# Reshaping a nanobody, side chain by side chain

Our target is a TNase-like domain-containing protein.

Here is its sequence: MLKAGLLICASLIAVDGDTVKCDGVNMRDMGDGGPFVSGYDTPEIYHPKCQQELELARAAKARMAELLRTPGVEVVYSGKKDKTPSHRPLVWVRLPDGRSIGSILISEGLARKWTPRHTADWCD

And here is the starting nanobody, numbered sequentially along its chain: QLQLVESGGGLVQAGGSLRLSCTASGSMYIAGWFRQGPGKEREFVAYIFSDGRSTYYADSVKGRFTISRDNAKNTLYLQMNSLKSEDTAVYYCAADDDEDSDEPVWGKGTRVTVSS

In silico complex, binder last:
Amino acid sequence: MLKAGLLICASLIAVDGDTVKCDGVNMRDMGDGGPFVSGYDTPEIYHPKCQQELELARAAKARMAELLRTPGVEVVYSGKKDKTPSHRPLVWVRLPDGRSIGSILISEGLARKWTPRHTADWCD
Amino acid sequence: QLQLVESGGGLVQAGGSLRLSCTASGSMYIAGWFRQGPGKEREFVAYIFSDGRSTYYADSVKGRFTISRDNAKNTLYLQMNSLKSEDTAVYYCAADDDEDSDEPVWGKGTRVTVSS
Repeated sequence: MLKAGLLICASLIAVDGDTVKCDGVNMRDMGDGGPFVSGYDTPEIYHPKCQQELELARAAKARMAELLRTPGVEVVYSGKKDKTPSHRPLVWVRLPDGRSIGSILISEGLARKWTPRHTADWCD
Repeated sequence: QLQLVESGGGLVQAGGSLRLSCTASGSMYIAGWFRQGPGKEREFVAYIFSDGRSTYYADSVKGRFTISRDNAKNTLYLQMNSLKSEDTAVYYCAADDDEDSDEPVWGKGTRVTVSS
């Protein structure tokens, strides 16, 4: 059972731009958001609605993977799991300088702020 | 069932400070502050773990707001400094009543208005 707080990930890889895998467990990164009220979204890699969405999704995943290799990156478990069937742990993934990966992806156009009532549209 | 009551809201000038309190009817596990501005969706402000030391903040409030808790008094605090008009919102505390809670319990909120 995962305990809330700082996680030690022997293996930490990108699943996509907003999901990481820590020691085989998929976890949803909240960026600067918090459980259930806010976070960020990246484009869908497995069920994209258009080619532009797929290209952005691949870019977001690649950027997440690159940032996860930053020495000193931290994964912090909030103690809450998302309400989807996958029940992923909701985490904050932060760089040693204090920035969240989600905020970097948003600033680079690879992610958008998420709230319960906003659905991102990546297709023109 | 855990009950949360916020207090300390009010009208304050930009650049000013306020301290919010959230009193719980019992022990809190993990707790946080959230807010909802006029015409906006509720957003995350700050989060604090049960040890009272591990804290996390939204970027918009980092360096200006400090979350803390007094577990002996079942009370959660939010010290808000250098307030901006963008901080105008109803502020809600939320807390888990145990380690296994899927959803937090929410307070009814306290209004903060920052005027220029």

Every structure and outcome here reflects a computer's prediction of the interface, not a laboratory measurement.

## 1. Positions 29 and 30

We begin by giving the binder asparagine in place of Tyr29, which has no lasting contact, and arginine in place of Ile30, which grazes target Ala4 and Ser78. Predicted affinity is about the same, so we keep the starting design. Arginine rests against target Ala4 and Gly79 and hydrogen-bonds to Ser78's backbone, but repulsion from nearby Lys80 may cancel any benefit.

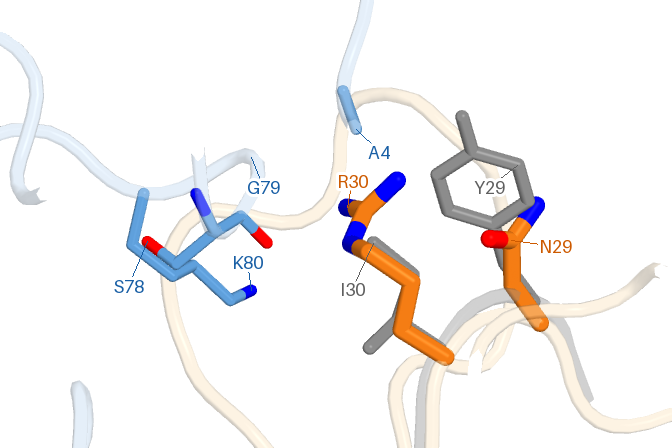
Binder Asn29 and Arg30 with target Ala4, Ser78, Gly79 and Lys80; old side chains are gray, new ones orange and target residues blue. Only one of the repeated predictions is pictured each time, with dashes for its possible hydrogen bonds; the text follows the consensus of the predictions, so the two can differ.

## 2. Position 29

Now take asparagine in place of Tyr29 alone. The predicted effect is neutral. Like the tyrosine, asparagine finds no consistent partner on the target.

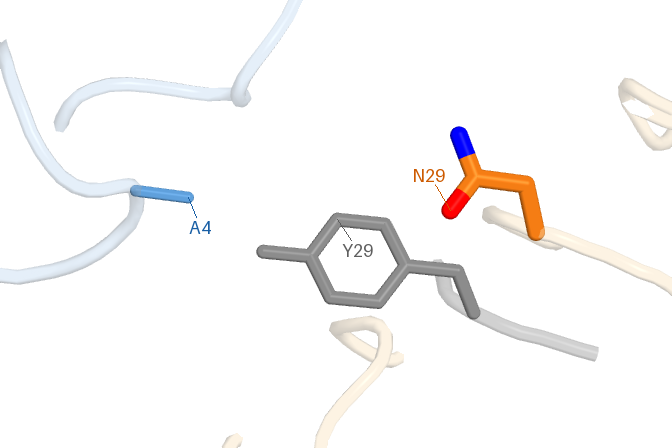
Asparagine in place of Tyr29, with target Ala4.

## 3. Position 47

Next comes tryptophan in place of Tyr47, which lies against target Pro35, Ser78 and Trp92 and hydrogen-bonds to Ser78's backbone. Predicted affinity rises, making this the best design so far. Tryptophan keeps that bond, still touches target Pro35 and Trp92, and also reaches Phe36 and Lys80. Its broader ring probably covers this surface better while still offering a hydrogen-bond donor.

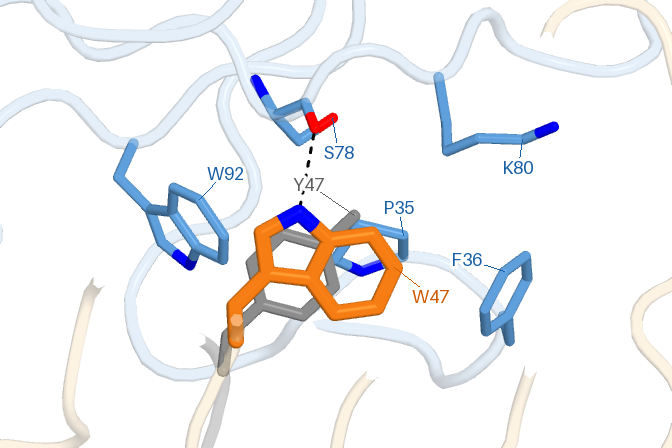
Tryptophan in place of Tyr47, with target Pro35, Phe36, Ser78, Lys80 and Trp92.

## 4. Position 96

Carrying Trp47 forward, consider tyrosine in place of Asp96, which forms a salt bridge with target Lys80. Predicted affinity falls sharply. The binder can no longer be placed reliably, perhaps because a charge pair has given way to a bulky, neutral ring.

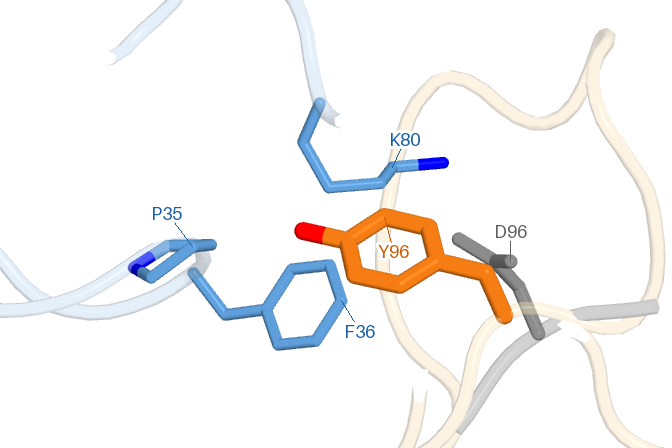
Tyrosine in place of Asp96, overlaid on the earlier pose, with target Pro35, Phe36 and Lys80.

## 5. Position 94

What about tryptophan in place of Ala94, which touches target Phe36? Predicted affinity hardly moves, and alanine stays. Yet the binder docks differently, with tryptophan against target Ala59, Ala62 and Arg63 and hydrogen-bonded to Glu66. The ring may not fit the original site. Notice that similar outcomes can hide different interfaces.

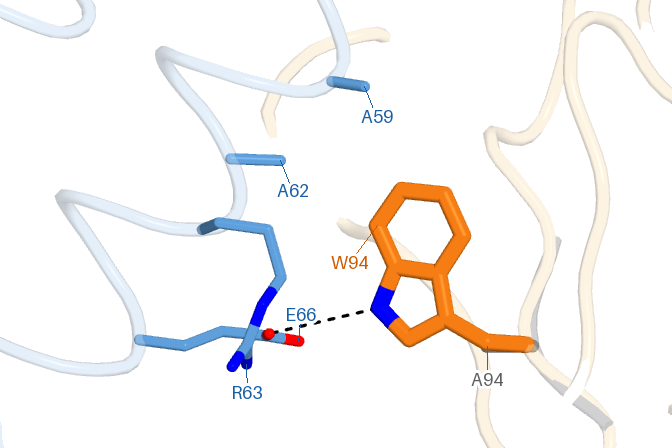
Tryptophan in place of Ala94, the old binder overlaid on the new pose, with target Ala59, Ala62, Arg63 and Glu66.

## 6. Position 99

Here we have lysine in place of Glu99, which only brushes target Lys80. The predicted effect is strongly negative. No convincing binding arrangement emerges. Turning a negative charge positive near the target's Lys80 plausibly causes repulsion, which needs no close packing.

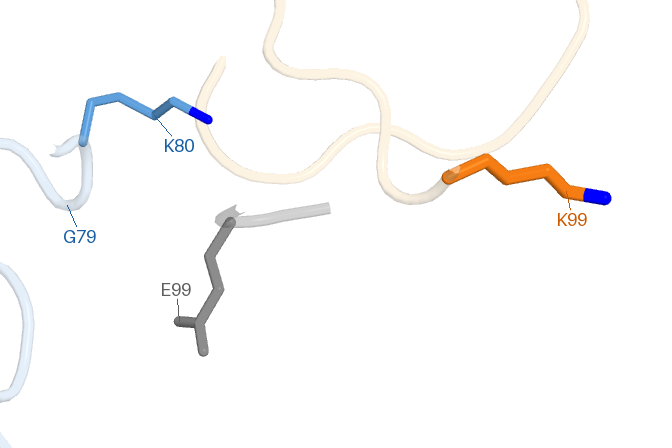
Lysine in place of Glu99, overlaid on the earlier pose, with target Gly79 and Lys80.

## 7. Position 96

This variant puts leucine in place of Asp96, the charged partner of target Lys80. It is expected to reduce affinity. The binder relocates, with leucine against target Arg58. Both neutral replacements fare worse than aspartate, suggesting that its salt bridge helps anchor the binder.

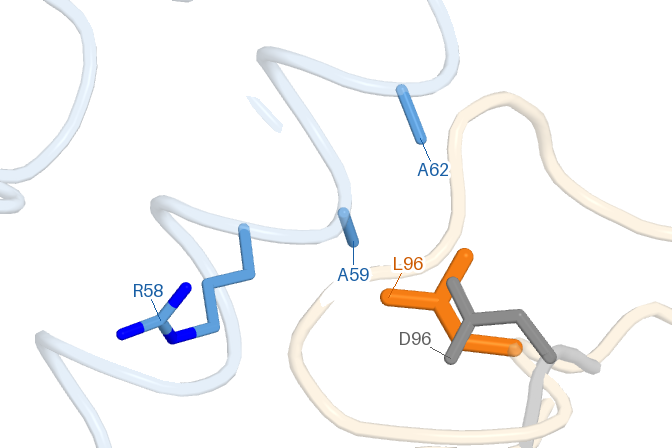
Leucine in place of Asp96, the old binder overlaid on the new pose, with target Arg58, Ala59 and Ala62.

## 8. Position 29

Now consider phenylalanine in place of Tyr29, which in the best design so far skims target Gly79. Predicted affinity holds level, and tyrosine stays. Phenylalanine makes no lasting contact, so this position looks peripheral.

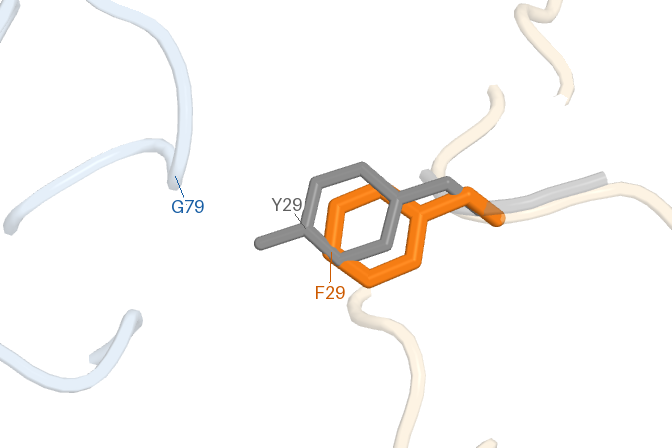
Phenylalanine in place of Tyr29, with target Gly79.

## 9. Positions 30 and 47

Two mutations arrive together: threonine in place of Ile30, which touches target Gly79, and isoleucine in place of Trp47, which engages target Pro35, Phe36, Ser78, Lys80 and Trp92. Predicted affinity falls steeply. The binder shifts, its threonine grazing target Ala4 and Ser78 and its isoleucine retaining only target Trp92. Losing the ring is a plausible cause, though we cannot separate the mutations.

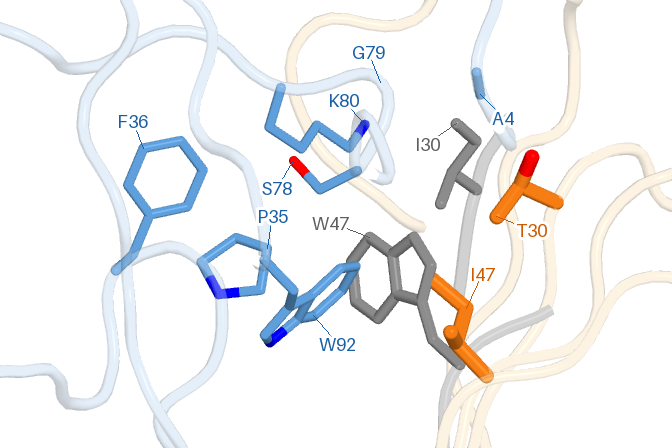
Binder Thr30 and Ile47, with target Ala4, Pro35, Phe36, Ser78 and Trp92.

## 10. Position 47

Take leucine in place of Trp47, the ring spanning that same patch, as a lone mutation. This is expected to reduce affinity greatly. The binder's placement becomes uncertain, suggesting that hydrophobicity alone cannot replace a flat ring with a hydrogen-bond donor.

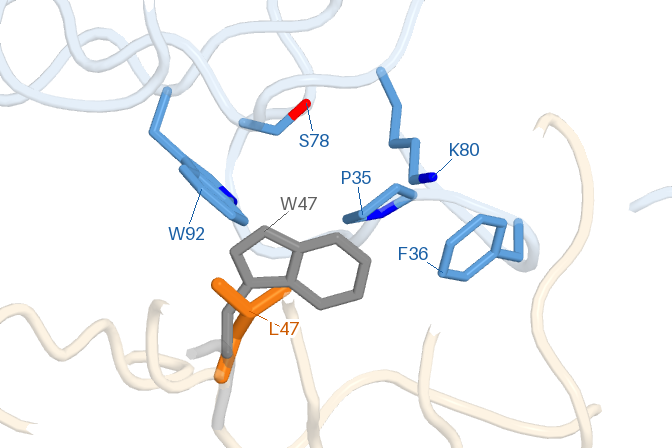
Leucine in place of Trp47, with target Pro35, Phe36, Ser78, Lys80 and Trp92.

## 11. Position 103

Next is threonine in place of Glu103, which forms a salt bridge with target Lys83. The predicted effect is neutral, and glutamate stays. Threonine has no stable contact, so this bridge appears dispensable.

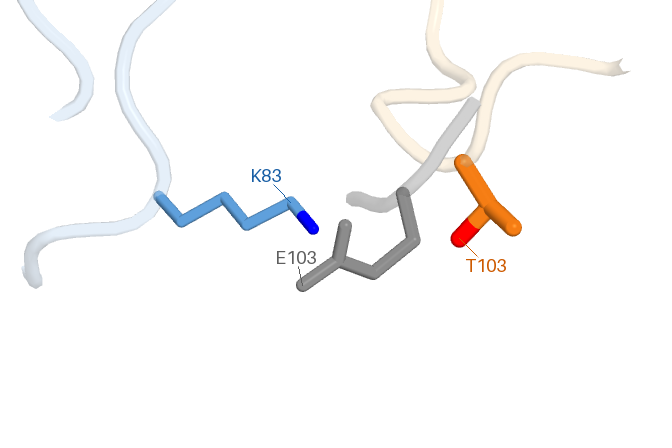
Threonine in place of Glu103, with target Lys83.

## 12. Positions 47 and 103

Now we pair methionine in place of Trp47 with aspartate in place of Glu103. The tryptophan covers the patch around target Pro35, while the glutamate pairs with target Lys83. Predicted affinity falls a long way. Aspartate preserves the bridge, whereas methionine keeps target Pro35 and Trp92 but loses Phe36, Lys80 and the Ser78 bond. That makes methionine the likelier cause, without isolating it.

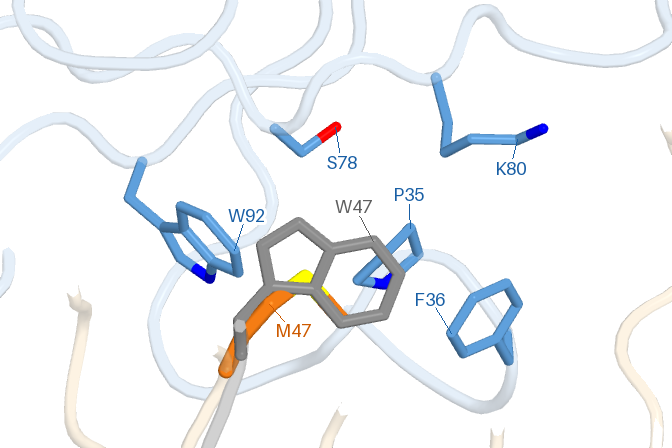
Methionine in place of Trp47, with target Pro35, Phe36, Ser78, Lys80 and Trp92.

## 13. Positions 30 and 104

This variant has glutamine in place of Ile30 and alanine in place of Pro104, which touch target Gly79 and Phe36 respectively. It is expected to enhance affinity, and both mutations join the best design so far. Glutamine only brushes target Ala4 and Ser78, while alanine retains Phe36. Elsewhere, binder Phe34 and Glu41 gain contacts with target Pro35 and Pro116, and binder Asp59's backbone hydrogen-bonds to target Asp32. The interface may settle more comfortably, but neither mutation can take the credit alone.

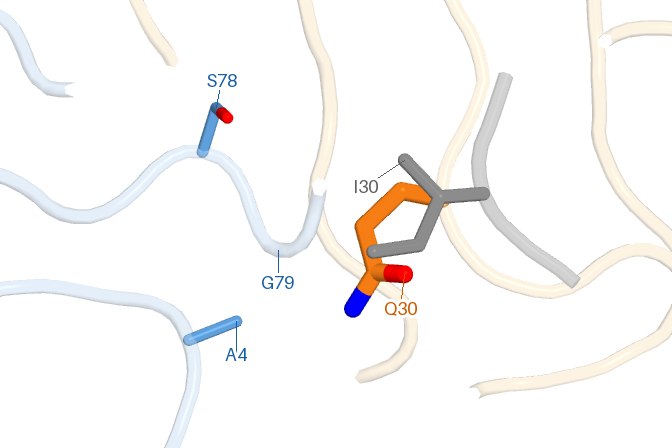
Glutamine in place of Ile30, with target Ala4, Ser78 and Gly79.

## 14. Position 47

On that design comes threonine in place of Trp47, which still engages target Pro35, Phe36, Ser78, Lys80 and Trp92. The predicted effect is heavily negative. Of those partners only Trp92 remains; threonine is probably too short to span the patch.

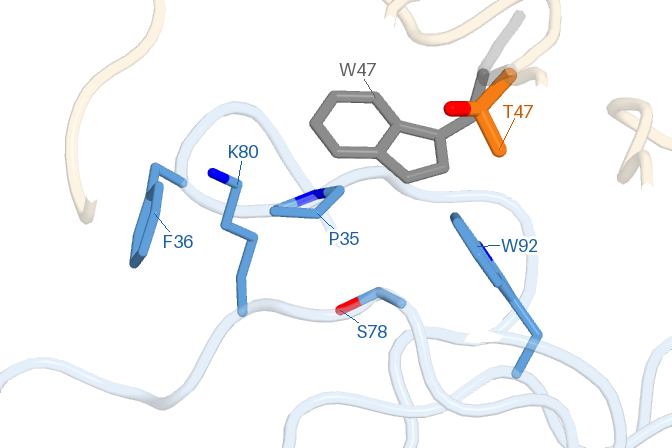
Threonine in place of Trp47, with target Pro35, Phe36, Ser78, Lys80 and Trp92.

## 15. Position 47

And asparagine in place of Trp47, starting from the same contacts? Predicted affinity again falls sharply. Asparagine touches only target Trp92. Although it can donate hydrogen bonds, it makes none to target Ser78, suggesting that a donor also needs reach.

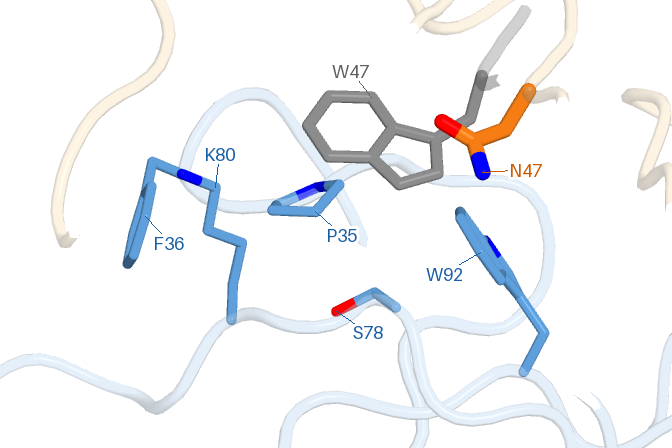
Asparagine in place of Trp47, with target Pro35, Phe36, Ser78, Lys80 and Trp92.

## 16. Position 103

Consider tyrosine in place of Glu103, the salt-bridge partner of target Lys83. The predicted effect is positive, and this becomes the best design so far. The bridge disappears, and tyrosine's backbone hydrogen-bonds to target Lys80. Binder Asp100 gains a hydrogen bond to target Tyr77 and a salt bridge with Lys81, although binder Phe34 and Trp47 lose target Phe36. Since threonine brought no gain earlier, tyrosine may act by rearranging its loop rather than merely removing a charge.

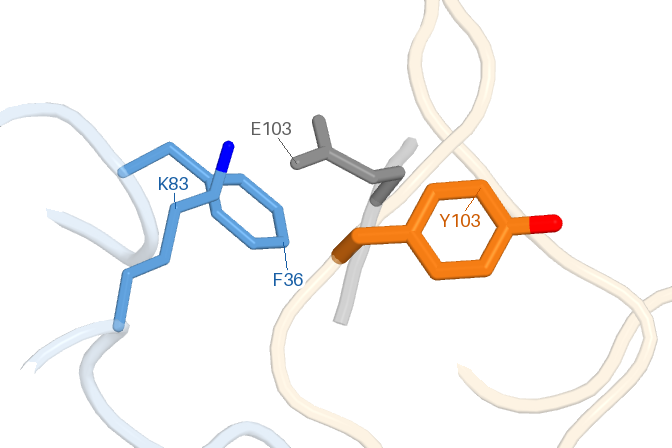
Tyrosine in place of Glu103, with target Phe36 and Lys83.

## 17. Positions 49 and 99

Here come threonine in place of Phe49 and glutamine in place of Glu99. The phenylalanine covers target Ala4, Gly5, Val76, Tyr77 and Ser78; the glutamate skims target Met1 and Gly79. Predicted affinity falls. Threonine keeps only target Ala4, glutamine has no lasting partner, and binder Asp100 and Ser101 lose polar links to target Tyr77, Lys81 and Lys80. A disturbed binder loop may explain the loss, and either mutation could contribute.

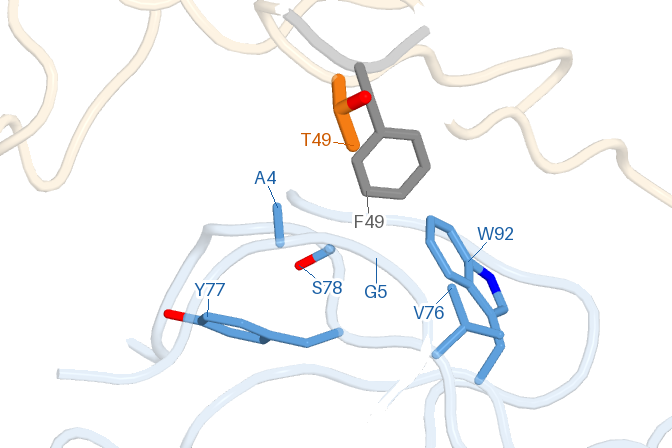
Threonine in place of Phe49, with target Ala4, Gly5, Val76, Tyr77 and Ser78.

## 18. Position 49

Now take alanine in place of Phe49 alone, facing the same surface. Predicted affinity is roughly unchanged, and phenylalanine stays. Alanine scarcely reaches target Ala4, but the binder shifts: its Trp47 trades several contacts for packing against target Val76 and Ser78, and its Ser54 meets target Gly5. This may compensate, so losing the ring need not explain the previous result.

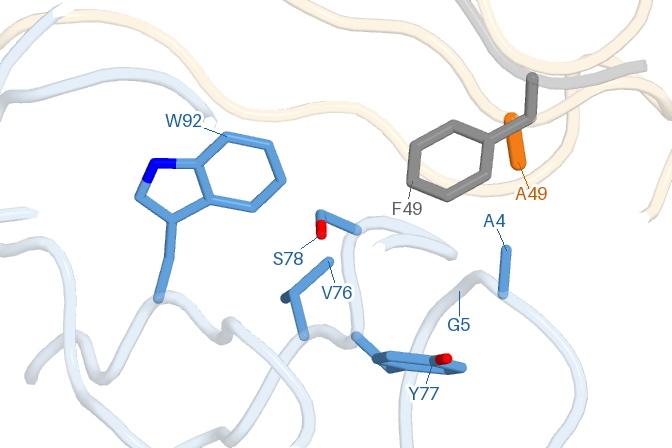
Alanine in place of Phe49, with target Ala4, Gly5, Val76, Tyr77 and Ser78.

## What this target wants

The overall best is variant 16, carrying Gln30, Trp47, Tyr103 and Ala104. Its interface is confidently modelled, and its predicted affinity is far above the starting design's.

Here is its sequence: QLQLVESGGGLVQAGGSLRLSCTASGSMYQAGWFRQGPGKEREFVAWIFSDGRSTYYADSVKGRFTISRDNAKNTLYLQMNSLKSEDTAVYYCAADDDEDSDYAVWGKGTRVTVSS

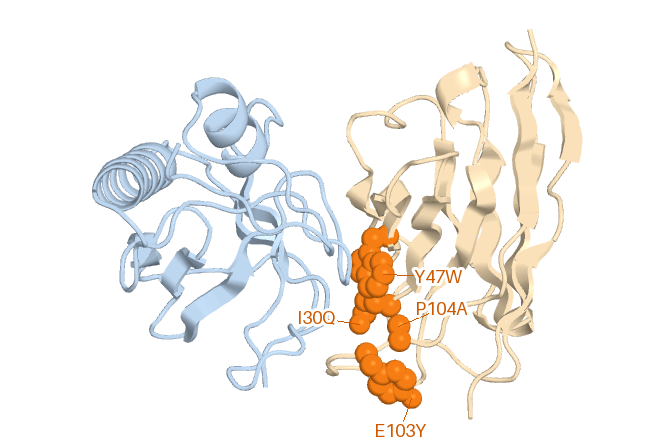
The final complex, with the target pale blue, the binder pale orange and the changed side chains as orange spheres.

Above all, the predictions favor a large aromatic hydrogen-bond donor at binder position 47, ideally tryptophan, covering target Pro35, Lys80 and Trp92 and bonding to Ser78's backbone. Binder aromatics Phe34, Phe44, Tyr56 and Trp106 add packing across the target's Gly33 to Val37 loop and Trp92, though none was varied.

They also favor acidic side chains near the target's lysines: binder Asp96 pairs with target Lys80, and binder Asp100 with target Lys81. In the binder, tyrosine suits position 103, and Gln30 and Ala104 are supported as a pair. Position 29 is tolerant, and position 49 accepts alanine with some repositioning.

What the predictions tell us to avoid is a smaller, nonaromatic residue at binder position 47, a neutral replacement at 96 and a positive charge at 99. Bulk at 94 deserves caution too, since it may send the binder to a different site.